Shaping an antibody Fv against ExbD

A histidine sits near the end of a helix, in line with a pair of aspartates and a valine. It is the landmark of our site on the biopolymer transporter ExbD from an Acidobacteriota bacterium. Every structure and outcome here is computed by a prediction model rather than measured, and real binding may differ.

The target sequence is: MRNRQQSQQSRTIVIQIVWTTNGQPPALKINQENVRWEDLETRLAEIYLKRAEKVAFVRGDADVDFQYVADVIDVAHHAGVERIGLLTEQPESGGE

The starting Fv is: VH: EVQLQQSGAELVRPGASVKLSCTASGFTLNVNSIHWVKQRPEQGLEWIGRILAGLGITEYDPSFQGKATITADTSSNTAYLELSSLTSEDTAVYYCTRILYYQPAGRDYWGQGTSVTVSS VL: DIQMTQSPASLSASVGETVTITCRASGNINNRLAWYQQKQGKSPQLLVYNAYSLVDGVPSRFSGSGSGTQYSLKINSLQPEDFGSYYCQHYYQPPLLTFGGGTKLEVK

Predicted starting complex, target first:
Amino acid sequence: MRNRQQSQQSRTIVIQIVWTTNGQPPALKINQENVRWEDLETRLAEIYLKRAEKVAFVRGDADVDFQYVADVIDVAHHAGVERIGLLTEQPESGGE
Amino acid sequence: EVQLQQSGAELVRPGASVKLSCTASGFTLNVNSIHWVKQRPEQGLEWIGRILAGLGITEYDPSFQGKATITADTSSNTAYLELSSLTSEDTAVYYCTRILYYQPAGRDYWGQGTSVTVSS
Amino acid sequence: DIQMTQSPASLSASVGETVTITCRASGNINNRLAWYQQKQGKSPQLLVYNAYSLVDGVPSRFSGSGSGTQYSLKINSLQPEDFGSYYCQHYYQPPLLTFGGGTKLEVK
Repeated sequence: MRNRQQSQQSRTIVIQIVWTTNGQPPALKINQENVRWEDLETRLAEIYLKRAEKVAFVRGDADVDFQYVADVIDVAHHAGVERIGLLTEQPESGGE
Repeated sequence: EVQLQQSGAELVRPGASVKLSCTASGFTLNVNSIHWVKQRPEQGLEWIGRILAGLGITEYDPSFQGKATITADTSSNTAYLELSSLTSEDTAVYYCTRILYYQPAGRDYWGQGTSVTVSS
Repeated sequence: DIQMTQSPASLSASVGETVTITCRASGNINNRLAWYQQKQGKSPQLLVYNAYSLVDGVPSRFSGSGSGTQYSLKINSLQPEDFGSYYCQHYYQPPLLTFGGGTKLEVK
């Protein structure tokens, strides 16, 4: 039990923007945890308070308007994230 | 309950400095931004800047560079706004506020405001 | 930076009237716009966010509209408690919070 808690060290932070319904804002996750839009800055600040590397990745579902991706990037910068990468939905073996 | 309690009114001479305080309860400044906003008599609202204290982040509107200094003491959960080289243009009510960055999310919290009067 | 131009600067109206206040942004702000009410001697209070969304507890006589660079706040059937000042504010280029110049709504 205690030995398993160390398997997630320096885990890459991925902010997922999940499509929901036409006309509604998408849902957000940080890794596997749901996050409300209003809590995004605070939750990122909590994470990066404990990290030396201020790096995150953003992944949006195909149907998500790019403005939401831009919003997440902006919030992440203001929560102290210094470098943000965009992820595609490519297969791991695709190598791109 | 979330509250922002600001320090009392200030009457100061031109050329002096003043330091205003804003104490938060119901949330921590360590991981939540506090913004400062200026309102001159019969004028609108001007954003001064913000602090996210736990991460050492401060940001200012360019027009307040050199005029305003925003700091915080996370142990007392208090943010500060220092205004230097005061002139009559600095006579205003100063608010601290917690506004969610990109989406106010239906909630905002404002201090009661601190009146600063610069008189000769 | 994106600037906000709010109009009118002042407006006189009677209880029961419908009024509209407008804001124009110098660039597209993609609905990242809030409206605030400030009553005399009080702190500002948020009414509308994301251009259209009412804060919980705000009466439905308030509504926001617009897109791109043009936005409006409409107040149907004014009530006595609606008189005061109104400000738009964009948050498109965070952390900058840019306010419009304000509209003073006075009883006729």

Numbering runs sequentially along each chain. Antibody residues are marked VH or VL, and all others belong to the target. Our histidine is His78, and a neighboring helix carries Glu41, Ala45 and Leu49. Each variant is built on the best design so far, the incumbent, and compared with it.

We begin with VH Asn30→Ile/Arg98→Thr and VL Arg32→Ala/Pro95→Gln. The variant scores far below the starting design, and the model cannot place it reliably. Most of these positions only graze the target, but VL Arg32 in CDR-L1 forms a salt bridge with Asp71. Alanine cannot supply that charge, which is a plausible cause.

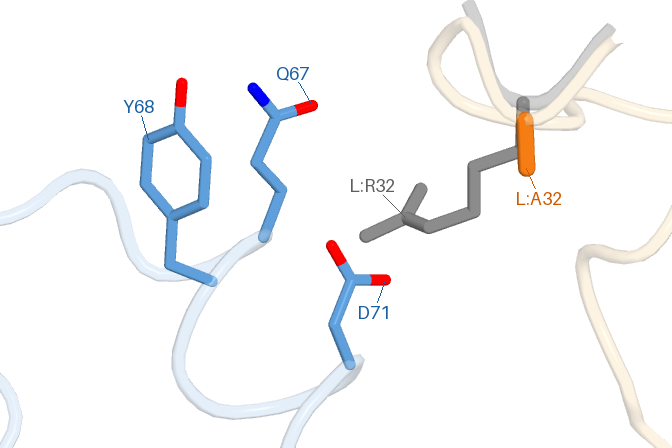
VL Arg32→Ala on the earlier pose near Gln67, Tyr68 and Asp71, with the old side chain gray, the new one orange and target residues blue. In every panel, a dashed line is a polar contact in that particular model; the discussion ignores those that don't recur across predictions.

Next, VH Arg50→Tyr with VL Arg32→Asn/Pro95→His is predicted to bind far worse, again without a dependable pose. VH Arg50 in CDR-H2 pairs with Glu41, rests on His78 and hydrogen-bonds to its backbone. Making both arginines neutral probably suits this acidic surface poorly.

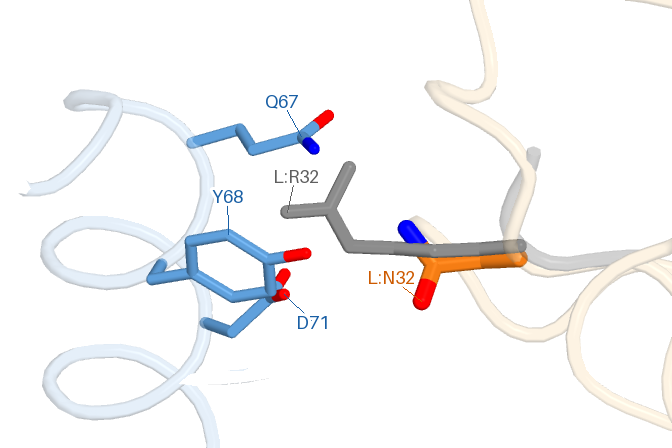
VL Arg32→Asn on the earlier pose, near Gln67, Tyr68 and Asp71.

VH Glu59→Ala/Tyr102→Asp is expected to reduce affinity sharply, and no clear pose emerges. VH Glu59 merely brushes His78, whereas VH Tyr102 in CDR-H3 lies against Trp37, Asp71 and Val75. An aspartate would give up that aromatic surface and bring negative charge near Asp71.

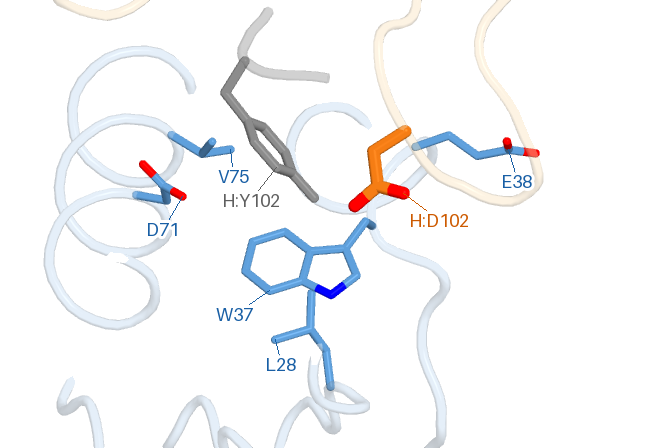
VH Tyr102→Asp on the earlier pose, near Trp37, Asp71 and Val75.

Within CDR-H2, VH Arg50→Lys/Leu52→Phe/Gly54→Asp is predicted to weaken binding greatly. With the placement uncertain, we can only infer why. Lysine keeps the charge but lacks arginine's flat, hydrogen-bonding head, and phenylalanine may crowd the spot where VH Leu52 meets Ala45 and Ala79.

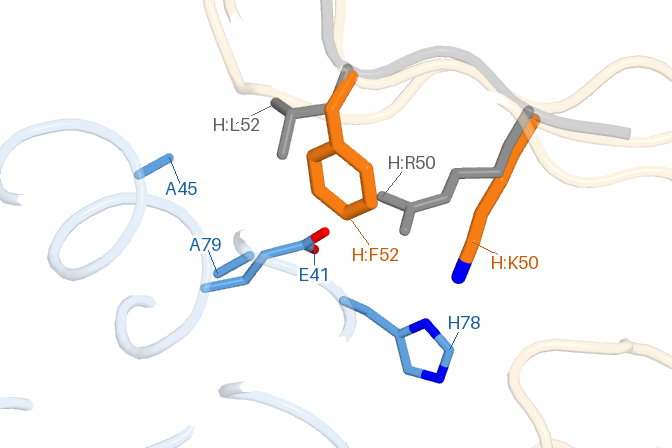
VH Leu52→Phe/Arg50→Lys on the earlier pose, near Glu41, Ala45, His78 and Ala79.

VH Leu55→Met/Leu100→Tyr/Tyr101→Lys is expected to enhance affinity, and becomes the incumbent. The flexible methionine keeps leucine's contacts with Ala45, Tyr48 and Leu49 and also reaches Lys54. VH Tyr100, like its predecessor, only skims Glu38. VH Lys101 gives up the tyrosine's packing on Asp74, Val75 and His78 without finding a stable partner, and VH Tyr102 leaves Trp37. The longer reach of methionine may help, but these contacts do not fully explain the gain.

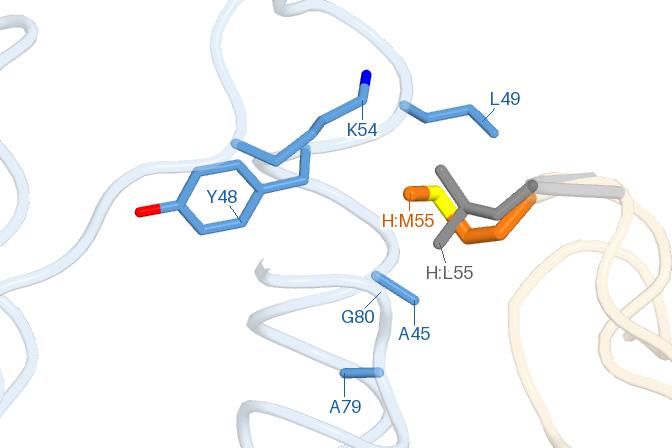
VH Leu55→Met near Ala45, Tyr48, Leu49 and Lys54.

With VH Arg50→Tyr/Ala105→Gly, the design scores far below the incumbent and has no trustworthy pose. Tyrosine cannot reproduce the arginine's salt bridge to Glu41, and glycine removes the methyl group that VH Ala105 sets against Glu38. Either could matter.

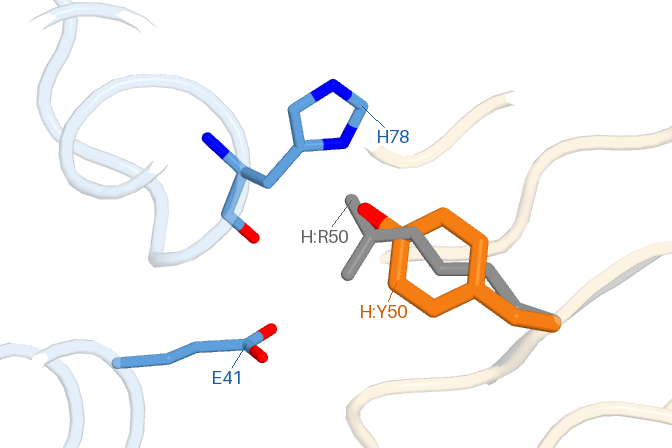
VH Arg50→Tyr on the earlier pose, near Glu41 and His78.

Now take VH Gly54→Ser/Lys101→Asn/Tyr102→His with VL Arg32→Trp. Predicted binding is much worse, and the complex is left unresolved. The substitutions disturb both the packing of VH Tyr102 on Val75 and the hold of VL Arg32 on Gln67 and Asp71. Tryptophan offers bulk, but no charge to pair with the aspartate.

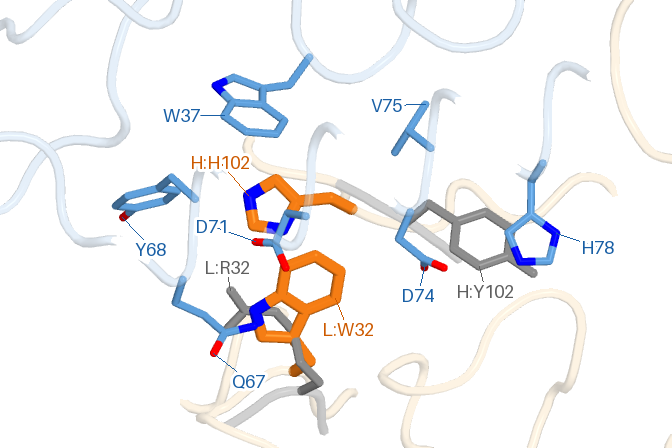
VH Tyr102→His and VL Arg32→Trp on the earlier pose, near Gln67, Asp71 and Val75.

VH Arg50→Tyr/Ile57→Thr/Tyr102→Asn is expected to reduce affinity markedly. VH Tyr50 still rests on His78 but loses the arginine's hydrogen bonds and its bridge to Glu41, while the smaller VH Asn102 only grazes Val75. VH Thr57 picks up a hydrogen bond to the His78 backbone, and VH Met55 and Lys101 gain some packing, apparently too little to compensate.

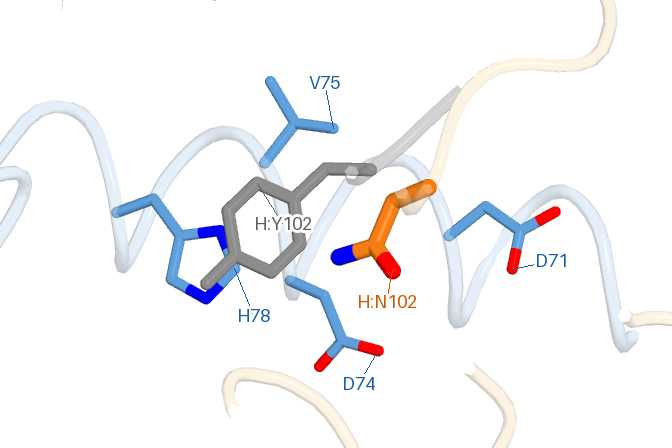
VH Tyr102→Asn near Asp71, Asp74, Val75 and His78.

VH Leu52→Gln/Met55→Leu/Lys101→Tyr/Pro104→Leu is predicted to bind worse. The polar glutamine scarcely reaches Ala45, where leucine covered both Ala45 and Ala79, and VH Leu55 falls short of Lys54. VH Tyr101 finds no lasting contact. Although VH Leu104 adds Pro25 to its contact with Trp37, the thinner CDR-H2 packing seems to count for more.

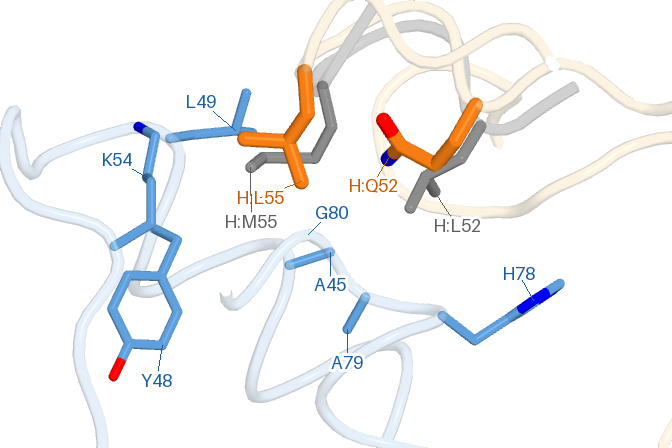
VH Met55→Leu/Leu52→Gln near Ala45, Leu49, Lys54 and Ala79.

For VH Arg50→Lys/Gly54→Ser/Tyr102→Arg/Pro104→Phe, the model predicts much weaker binding and settles on no pose. Side chains that met Glu41, His78, Val75 and Trp37 all change together, so we cannot assign blame. Extra positive charge is evidently no guarantee, even on an acidic target.

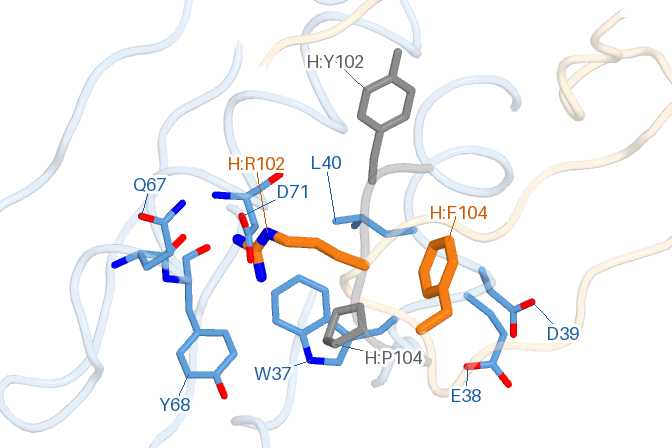
VH Tyr102→Arg/Pro104→Phe on the earlier pose, near Trp37, Glu38, Tyr68 and Asp71.

VH Leu52→Val/Ile57→Val scores far below the incumbent. Each side chain loses just one carbon, yet VH Val52 no longer packs on Ala45 and Ala79, and VH Val57 retains only a faint touch on Gly80. VH Val31 also slips off Thr42. Alanines protrude so little that the binder probably has to supply the reach.

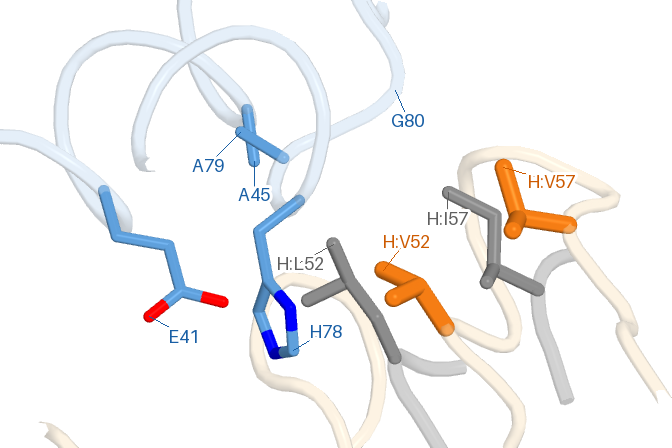
VH Leu52→Val/Ile57→Val near Ala45, His78, Ala79 and Gly80.

In CDR-L3, VL Tyr91→Leu/Pro94→Gly is predicted to strengthen binding, and we carry it forward. The leucine lightly touches Asp74 and His78, where tyrosine had no stable contact, while glycine surrenders the proline's packing on those residues. The gains appear nearby: VL Gln93 makes a backbone hydrogen bond with Asp74, and VH Lys101 settles against His78. Smaller side chains and a freer backbone may let the loops fit more closely.

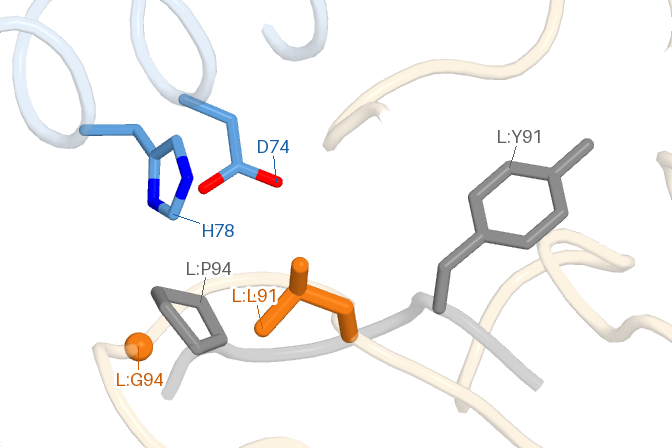
VL Pro94→Gly/Tyr91→Leu near Asp74 and His78.

VH Ser33→Val/Gly54→Asn is predicted to bind far worse. Valine lacks the hydroxyl with which VH Ser33 in CDR-H1 hydrogen-bonds to Glu41. The Fv adopts a different pose, with the valine against Phe66 and Gln67 and the asparagine making no consistent contact. The serine may help position the antibody, although every variant replacing VH Gly54 has also fared badly.

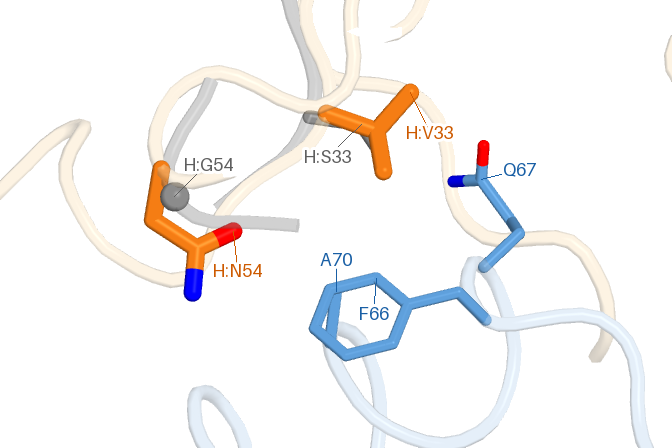
VH Ser33→Val/Gly54→Asn near Phe66, Gln67 and Ala70, with the old binder laid onto the new pose.

VH Thr28→Ser/Gln103→Asn/Asp108→Ala with VL Asn30→His scores above the incumbent and takes its place. The VH positions make no persistent target contact before or after. VL His30 keeps the asparagine's packing on Gln67 and adds a hydrogen bond. Elsewhere, VH Ser33 gains a backbone hydrogen bond with Glu41, and VH Tyr102 reaches Pro25 and Tyr68. The histidine is the most direct explanation, but indirect effects, such as shedding a negative charge, could contribute.

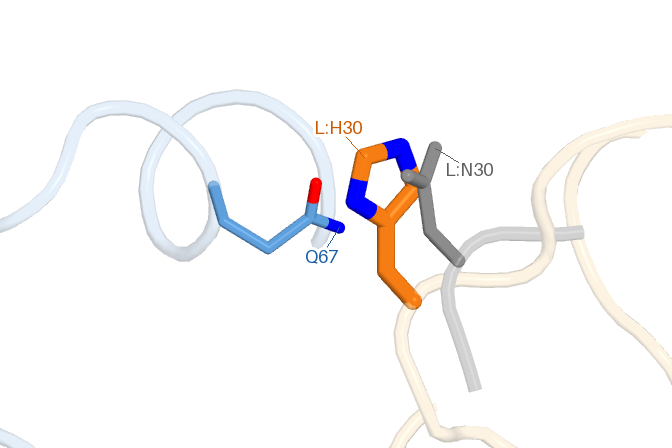
VL Asn30→His beside Gln67.

VH Ile57→Thr/Lys101→Tyr is expected to reduce affinity substantially. In the current incumbent, VH Lys101 lies along Val75 and His78 and forms a salt bridge with Asp74. Tyrosine loses that bridge and packs on Glu41 and His78 instead, while threonine loses the isoleucine's light contacts. VH Tyr102 and Pro104 both leave Pro25. New salt bridges from VH Arg50 to Glu41 and VH Arg107 to Asp39 do not rescue the variant.

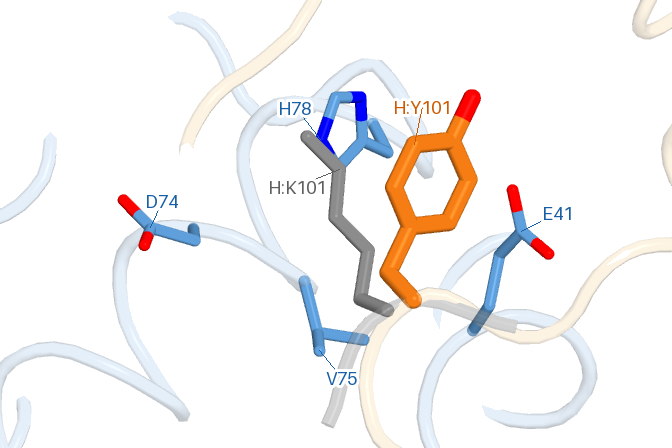
VH Lys101→Tyr near Glu41, Asp74, Val75 and His78.

VH Asn30→Glu/Arg50→Tyr/Leu52→Val with VL Tyr92→Trp is predicted to weaken binding severely. VH Glu30 now packs on Leu49, and VH Tyr50 keeps packing and hydrogen bonding at His78, so the contacts there show no obvious fault. However, VH Val52 again abandons Ala45 and Ala79, and VL Trp92 trades a hydrogen bond to Gln67 for packing on Ala70 and Asp71. Those losses are the likelier causes.

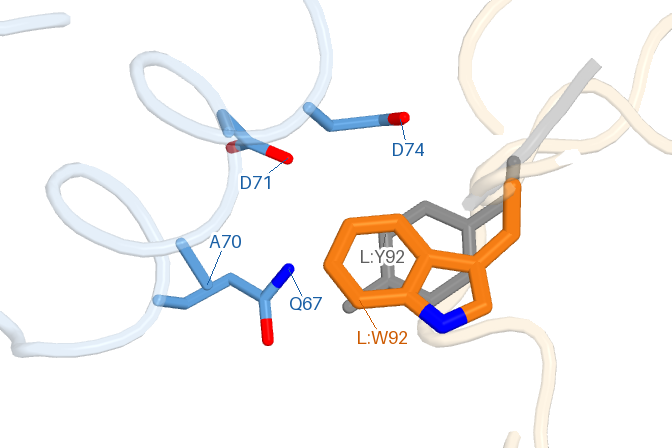
VL Tyr92→Trp near Gln67, Ala70, Asp71 and Asp74.

The best design overall therefore carries VH Thr28→Ser/Leu55→Met/Leu100→Tyr/Tyr101→Lys/Gln103→Asn/Asp108→Ala and VL Asn30→His/Tyr91→Leu/Pro94→Gly. It scores far above the start, and its interface is predicted with confidence.

Its sequence is: VH: EVQLQQSGAELVRPGASVKLSCTASGFSLNVNSIHWVKQRPEQGLEWIGRILAGMGITEYDPSFQGKATITADTSSNTAYLELSSLTSEDTAVYYCTRIYKYNPAGRAYWGQGTSVTVSS VL: DIQMTQSPASLSASVGETVTITCRASGNIHNRLAWYQQKQGKSPQLLVYNAYSLVDGVPSRFSGSGSGTQYSLKINSLQPEDFGSYYCQHLYQGPLLTFGGGTKLEVK

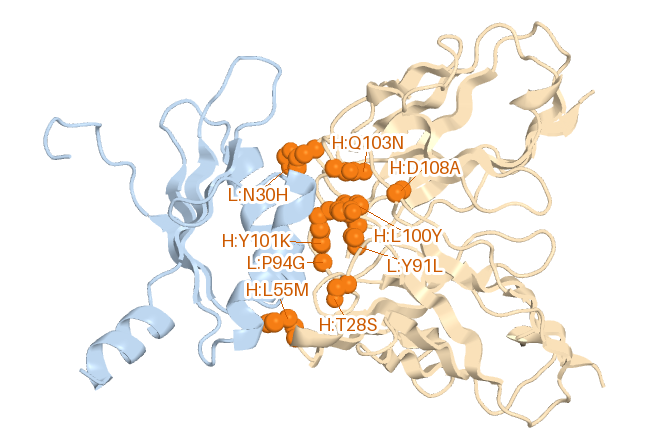
The whole final complex, with the target pale blue, the binder pale orange and the side chains that differ from the start as orange spheres.

So what does this target want? Substitutions always came in groups, so each preference is an inference. Along the His78 helix, the predictions favor well-placed positive side chains: VL Arg32 at Asp71, VH Lys101 at Asp74 and VH Arg50 against His78 itself. They favor hydrogen-bonding partners at the polar positions, with VH Ser33 at Glu41, VH Asn32 at Thr42, and VL His30 and Tyr92 at Gln67.

The patch around Ala45, Tyr48, Leu49 and Ala79 appears to want aliphatic side chains with enough reach, as VH Leu52 and Met55 provide. Near Pro25, Trp37 and Tyr68, the model prefers the broad ring of VH Tyr102, and in CDR-L3 it prefers the smaller combination of VL Leu91 and Gly94.

The predictions argue against shortening VH Leu52 or Ile57, putting a small or charged residue in place of VH Tyr102, or replacing VH Gly54, VH Arg50 or VL Arg32. A new contact elsewhere has not made up for changing any of these.